The target was dual specificity protein phosphatase 23-like isoform X2 from Daphnia carinata.

Target sequence: MCSTTPKNFSWLEDGKIAALAFPDKREDLEFLANHGIRYLVTLTKELKPNTEEVPALIVVNICVDDYCTFTMEQVQQFIGICEKALEENQGVAVHCRAGIGRTGTLLACYLCLLVLTPQPVGTCLNS

Starting binder: QSPLEEMKEMAKRYVISVLENIFGKGMKNMSEEERIKLKRQLEKDKELLSEVVDFLAEEKYLRNQ

A model of the two together, with the target as the first chain:
Amino acid sequence: MCSTTPKNFSWLEDGKIAALAFPDKREDLEFLANHGIRYLVTLTKELKPNTEEVPALIVVNICVDDYCTFTMEQVQQFIGICEKALEENQGVAVHCRAGIGRTGTLLACYLCLLVLTPQPVGTCLNS
Amino acid sequence: QSPLEEMKEMAKRYVISVLENIFGKGMKNMSEEERIKLKRQLEKDKELLSEVVDFLAEEKYLRNQ
Repeated sequence: MCSTTPKNFSWLEDGKIAALAFPDKREDLEFLANHGIRYLVTLTKELKPNTEEVPALIVVNICVDDYCTFTMEQVQQFIGICEKALEENQGVAVHCRAGIGRTGTLLACYLCLLVLTPQPVGTCLNS
Repeated sequence: QSPLEEMKEMAKRYVISVLENIFGKGMKNMSEEERIKLKRQLEKDKELLSEVVDFLAEEKYLRNQ
């Protein structure tokens, strides 16, 4: 049964980007896939979600320690994932153990992309 | 002031405000020690976001010339 919402799950932009705490159960991963999320970005080095059970979900790790700041390279990696998700009309979820500071910073990076992107209806050339 | 610089200023103001709100909500149920650490991280992340805005605005602006 896929009726329960993962711990601390919330959308920043409906259908596009969400945050959650550690999704340690198959049901959590299925929830993400069933709600349009294609990419799950993990921020901790010790978590390896079992994607064999939810093959539609792509897990990407961008590891950063608690209370530490991302490098510009890591942010550019995340933005690339977000751009690909937008092109595919798919969602992105970001999680870390606490689901607060580090996740919030990446969500703000996504908002930078949205605010600075011209109207999305036009044709976008591959980068 | 150029349109590019105005776009950067507007974007920075907006995304930094959102970041402050997210961090503020996250601090509600934290210890004083944890709040101090998050406030320190917040200040560093504001600098990062400013760099991200500059990078993306310039990238998008140059592509649209």

All structures and effects on binding were computed predictions, not measurements.

Trial 1 changed binder lysine 37 to tyrosine and leucine 56 to phenylalanine, both in helix 2. Lys37 had touched target Tyr67, and Leu56 target Ile79, Cys112 and Leu113. The variant was predicted to bind far worse. Tyr37 added a hydrogen bond to the backbone of target Tyr67, but Phe56 kept only Ile79, and binder Lys60 lost its salt bridge. The ring may have fitted poorly, although neither mutation was isolated.

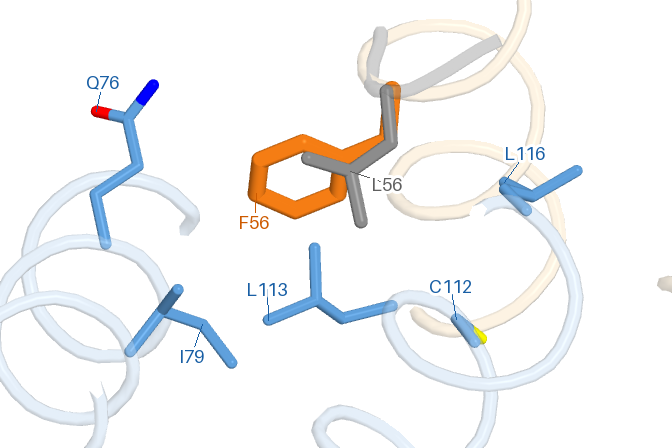
Leucine 56 to phenylalanine (old side chain gray, new orange) near target Ile79, Cys112 and Leu113 (blue). In every panel, a dashed line is a polar contact in that particular model; the description keeps to bonds found in a majority of the models.

Trial 2 changed alanine 11 to phenylalanine in helix 1, along with lysine 60 to leucine. Ala11 had touched target Leu116, and Lys60 had paired with target Glu83. Predicted binding was about the same, so the starting design remained the parent sequence. Phe11 also reached target Cys112 and Val115, and Leu60 met target Pro118. Losing the salt bridge and contacts from binder Met7, Tyr14 and Leu19 perhaps offset these gains.

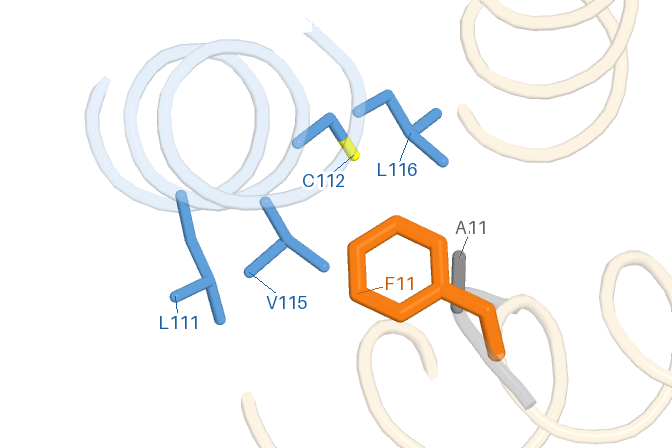
Alanine 11 to phenylalanine near target Cys112, Val115 and Leu116.

Trial 3 combined leucine 38 to phenylalanine, leucine 56 to glutamine and alanine 57 to threonine. The old residues had met target Tyr67, the Ile79 patch and Leu116, respectively. Binding was predicted to be much worse. Phe38 kept its partner, but Gln56 touched only target Leu116, which Thr57 merely grazed. A polar amide probably suited the hydrophobic patch poorly.

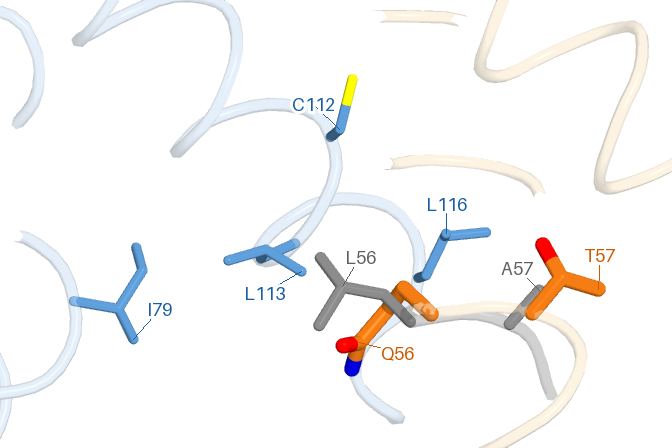
Leucine 56 to glutamine and alanine 57 to threonine near target Ile79 and Leu116.

Trial 4 changed lysine 60 to glutamate, reversing the charge that had paired with target Glu83. The variant was predicted to bind better and became the parent sequence. Glu60 lay against target Pro118, and binder Lys44 gained target Thr69. These contacts did not clearly explain why giving up a salt bridge helped.

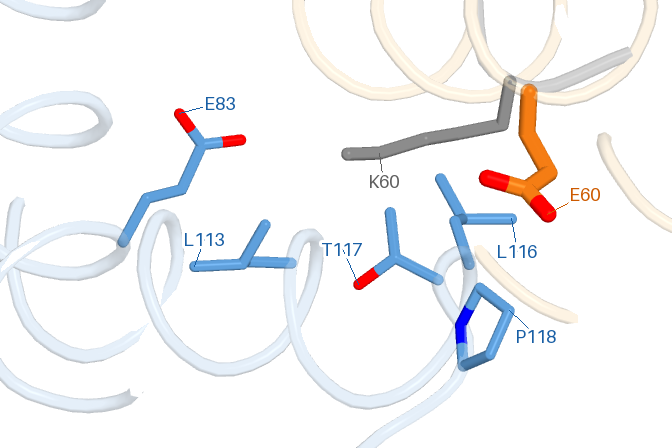
Lysine 60 to glutamate near target Glu83 and Pro118.

Trial 5 changed valine 15 to leucine, alanine 57 to serine and glutamate 60 to lysine. Val15 had sat against target Ala108, Leu111 and Cys112, Ala57 had grazed Leu116, and Glu60 had touched Pro118. Predicted binding was far worse, and the binder could not be placed reliably. Undoing the previous mutation may have contributed, as may crowding at position 15.

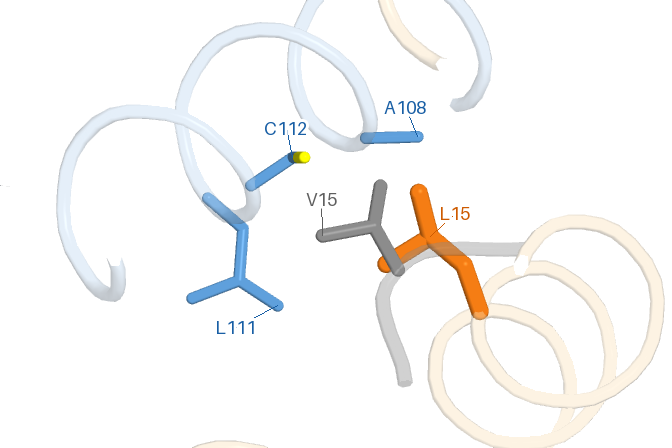
Valine 15 to leucine near target Ala108, Leu111 and Cys112.

In trial 6, alanine 57 to aspartate and glutamate 60 to glutamine altered the residues beside target Leu116 and Pro118. This pair was predicted to bind much worse. The binder's position was too uncertain to assign contacts, though a charge beside the target's leucine could have been unfavorable.

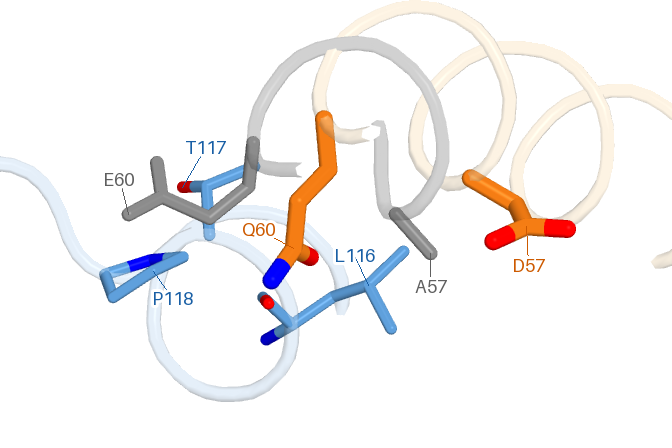
Alanine 57 to aspartate and glutamate 60 to glutamine near target Leu116 and Pro118.

Trial 7 changed isoleucine 22 to threonine and glutamate 51 to isoleucine. Ile22 had covered target Gly104, while Glu51 had only brushed target Met72. The prediction was for far worse binding, with no dependable arrangement of the complex. Glycine leaves room for a neighbor to pack closely, and the smaller, more polar threonine may have filled it poorly.

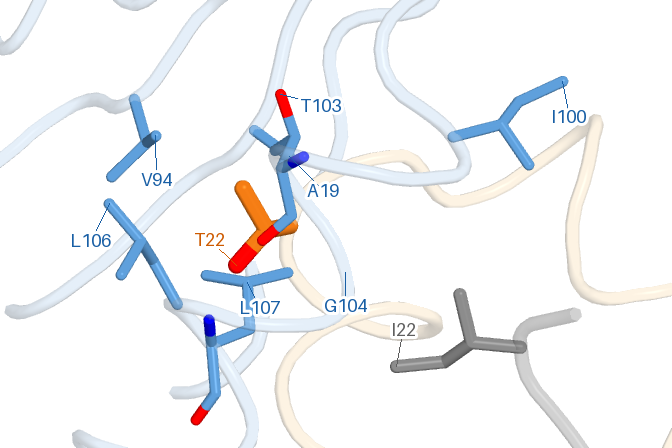
Isoleucine 22 to threonine, overlaid on the parent's pose, near target Ile100 and Gly104.

Trial 8 combined phenylalanine 23 to leucine, leucine 48 to arginine and glutamate 60 to aspartate. On the target, Phe23 had touched Gly101, Glu60 had touched Pro118, and Leu48 had nestled among Phe70, Met72 and Val75. The variant was predicted to bind far worse. No reliable contacts emerged, but arginine's charge in that hydrophobic cluster was a plausible cause.

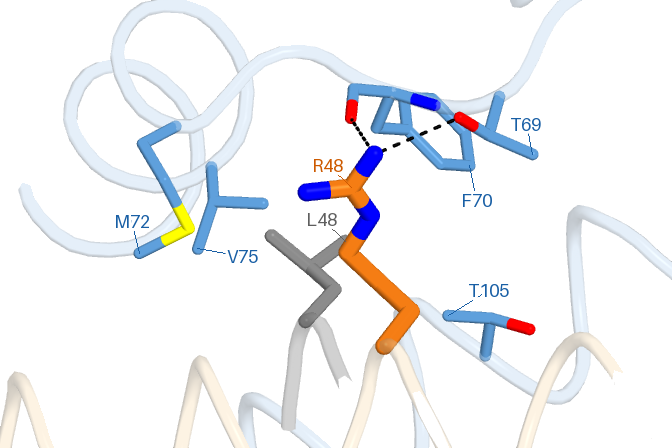
Leucine 48 to arginine near target Phe70, Met72 and Val75.

Trial 9 changed valine 15 to phenylalanine, glycine 26 to leucine and aspartate 45 to leucine. Val15 had occupied the target's Leu111 patch, Gly26 had skimmed target Ile100, and Asp45 had hydrogen-bonded to target Thr69 and Thr105. Modelled binding was much worse, and the placement was uncertain. Leucine's inability to make those hydrogen bonds may have compounded the added bulk.

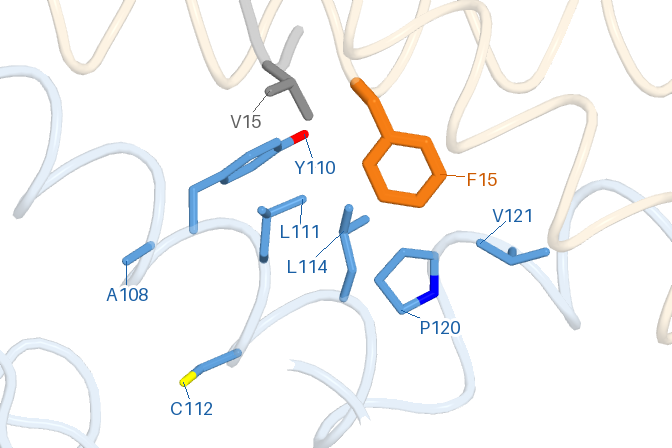
Valine 15 to phenylalanine near target Ala108, Leu111 and Cys112.

Trial 10 changed methionine 7 to arginine, isoleucine 36 to valine and glutamate 59 to arginine. Only Met7 had made a steady contact, with target Leu116. The variant was predicted to bind better, and all three mutations were carried forward. Arg7 kept that contact and added a hydrogen bond to the leucine's backbone, Arg59 formed a salt bridge with target Glu83, and Val36 had no steady partner. The new polar bonds likely helped, though their shares were unknown.

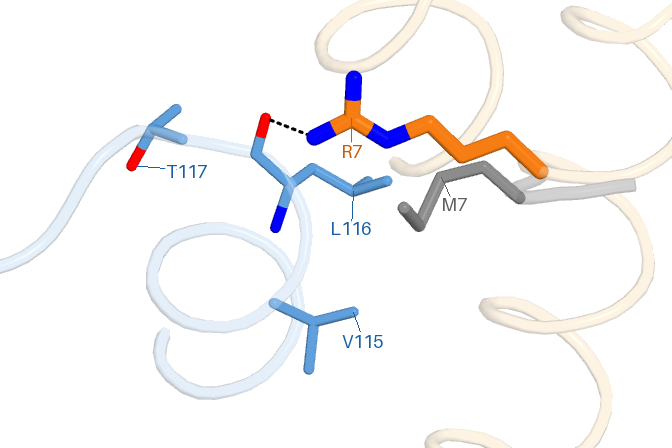
Methionine 7 to arginine near target Val115, Leu116 and Thr117.

Trial 11 paired glycine 26 to alanine with leucine 49 to isoleucine. Gly26 had scarcely reached target Ile100, and Leu49 had touched target Ala108 and Cys109. Predicted binding was better, making this the parent sequence. Ala26 now rested on target Ile100, and Ile49 added target Cys112. Together, these modest changes in shape probably tightened the hydrophobic fit.

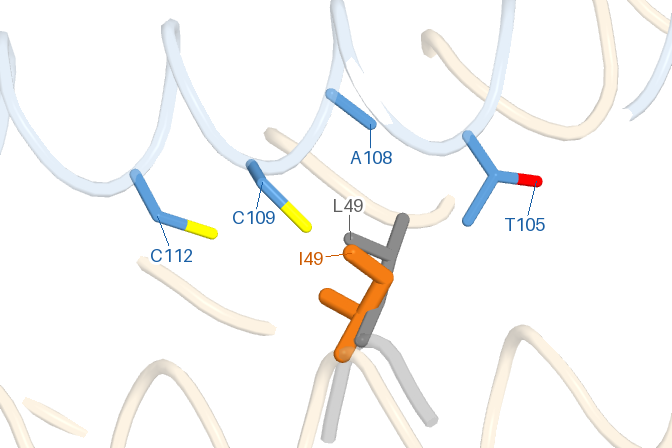
Leucine 49 to isoleucine near target Ala108, Cys109 and Cys112.

Trial 12 changed valine 15 to phenylalanine, lysine 37 to tryptophan and phenylalanine 55 to isoleucine. Val15 had met the target's Leu111 patch, Lys37 its Tyr67, and Phe55 its Met72 and Gln76. The variant was predicted to bind far worse. Trp37 hydrogen-bonded to the backbone of target Tyr67, but Ile55 hardly reached its partners. Phe15 traded target Ala108 for Val115, and binder Tyr14, Val18 and Leu38 lost contacts, suggesting that the new rings disturbed their neighbors.

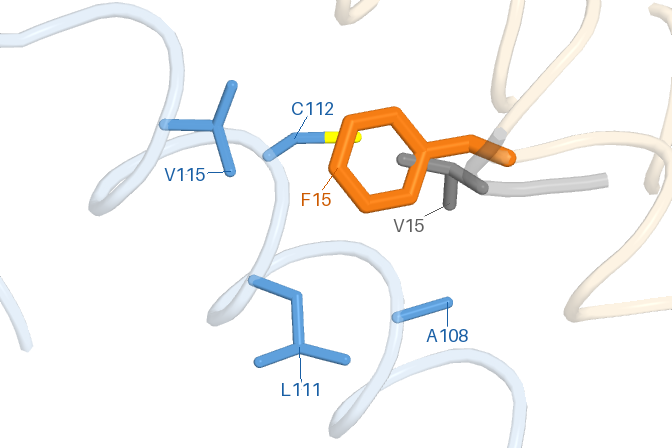
Valine 15 to phenylalanine near target Ala108, Leu111 and Val115.

In trial 13, leucine 38 to asparagine and arginine 59 to tyrosine replaced partners of target Tyr67 and Glu83, respectively. Much worse binding was predicted. Neither new residue held a steady contact, so lost packing and lost charge pairing could both have contributed.

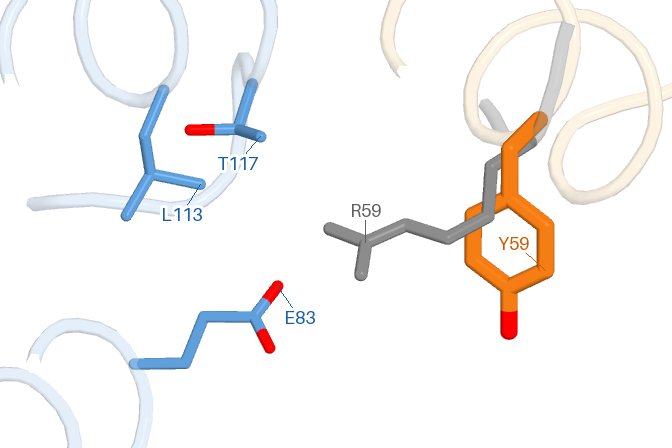
Arginine 59 to tyrosine near target Glu83, Leu113 and Thr117.

Trial 14 changed tyrosine 14 to leucine and valine 15 to phenylalanine. Tyr14 had touched target Leu111 and Val115, and Val15 target Ala108, Leu111 and Cys112. The pair was predicted to bind worse. Leu14 had no steady partner, Phe15 again traded target Ala108 for Val115, and binder Arg7 and Val18 lost their contacts, perhaps because helix 1 sat less snugly.

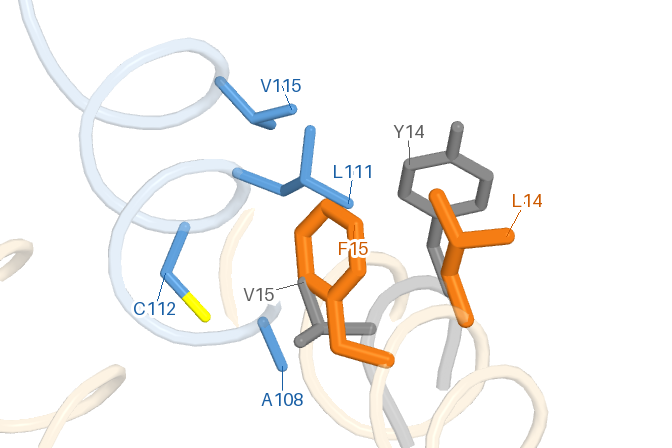
Tyrosine 14 to leucine and valine 15 to phenylalanine near target Leu111 and Val115.

Trial 15 changed alanine 11 to tyrosine and leucine 56 to phenylalanine. Both old residues had touched target Leu116, with Leu56 also covering the Ile79 patch. Predicted binding was far worse. Tyr11 added target Val115 and Phe56 kept all the leucine's partners, but binder Arg7 and Glu51 lost theirs. The larger rings may have pushed neighboring contacts apart.

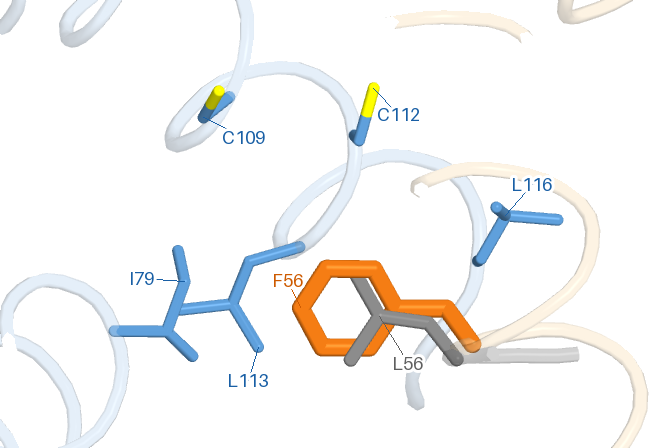
Leucine 56 to phenylalanine near target Ile79, Leu113 and Leu116.

Trial 16 changed glutamine 41 to valine, at a position touching target Tyr67. Predicted binding was essentially unchanged, and the parent sequence stayed. Val41 kept the contact, suggesting that it did not require an amide.

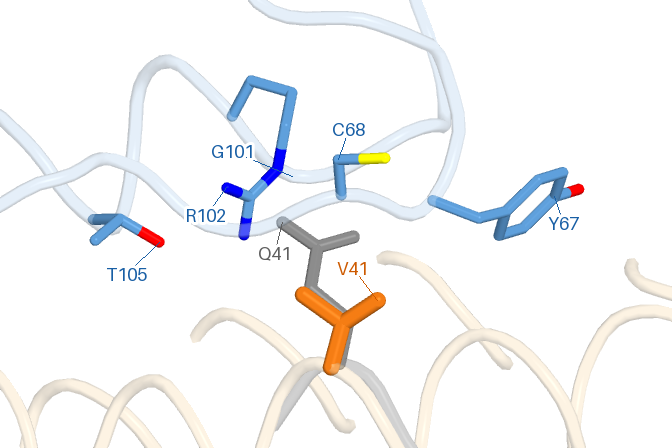
Glutamine 41 to valine near target Tyr67 and Cys68.

Trial 17 tested tyrosine 14 to leucine alone, removing the ring that had touched target Leu111 and Val115. The variant was predicted to bind about as well and was not adopted. Leu14 only grazed target Val115. The ring therefore seemed dispensable, pointing to Phe15 as the likelier problem in trial 14.

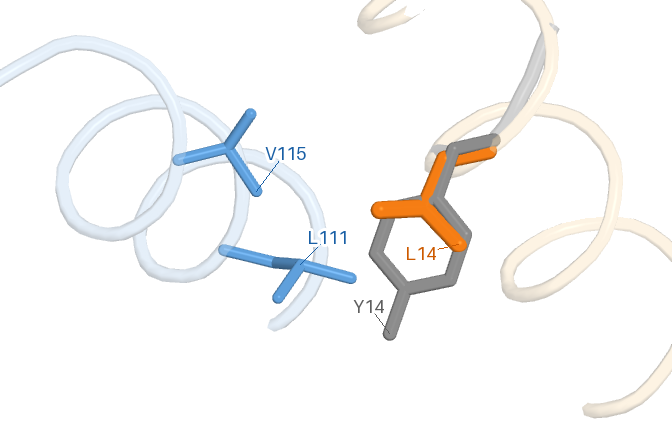
Tyrosine 14 to leucine near target Leu111 and Val115.

The best design came from trial 11 and carried the new residues Arg7, Ala26, Val36, Ile49, Arg59 and Glu60. It was predicted to bind far better than the start, with a confidently modelled interface.

Final binder: QSPLEERKEMAKRYVISVLENIFGKAMKNMSEEERVKLKRQLEKDKELISEVVDFLAEREYLRNQ

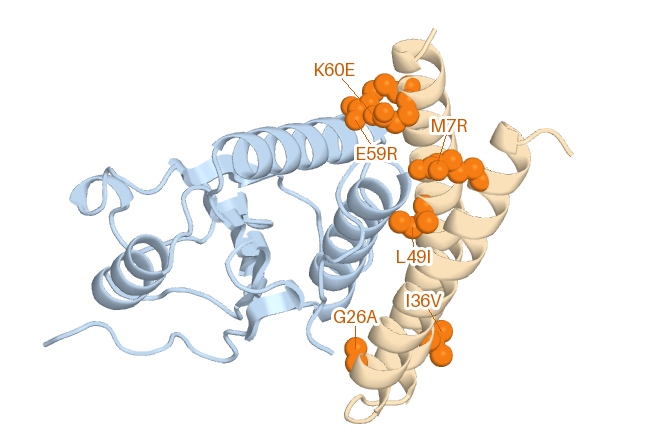
The final complex, with the target pale blue, the binder pale orange and the mutated side chains as orange spheres.

Overall, the predictions favored an aliphatic binder core of Val15, Leu19, Leu48, Ile49, Val52 and Leu56 against the target helices bearing Val75 and Cys112. Binder Ile22, Phe23 and Ala26 covered target Gly104, Gly101 and Ile100, while Leu38 and Phe55 met target Tyr67 and Met72. Polar binder residues flanked this core: Asp45 bonded to target Thr69 and Thr105, Arg7 to the backbone of target Leu116, and Arg59 to target Glu83. Glutamate was favored over lysine at binder position 60, while positions 14 and 41 tolerated leucine and valine, respectively. The predictions disfavored variants with phenylalanine at 15 or 56, polar or charged residues at 22, 38, 48 or 56, or loss of Asp45 or Arg59, although each of these was tried only alongside other mutations.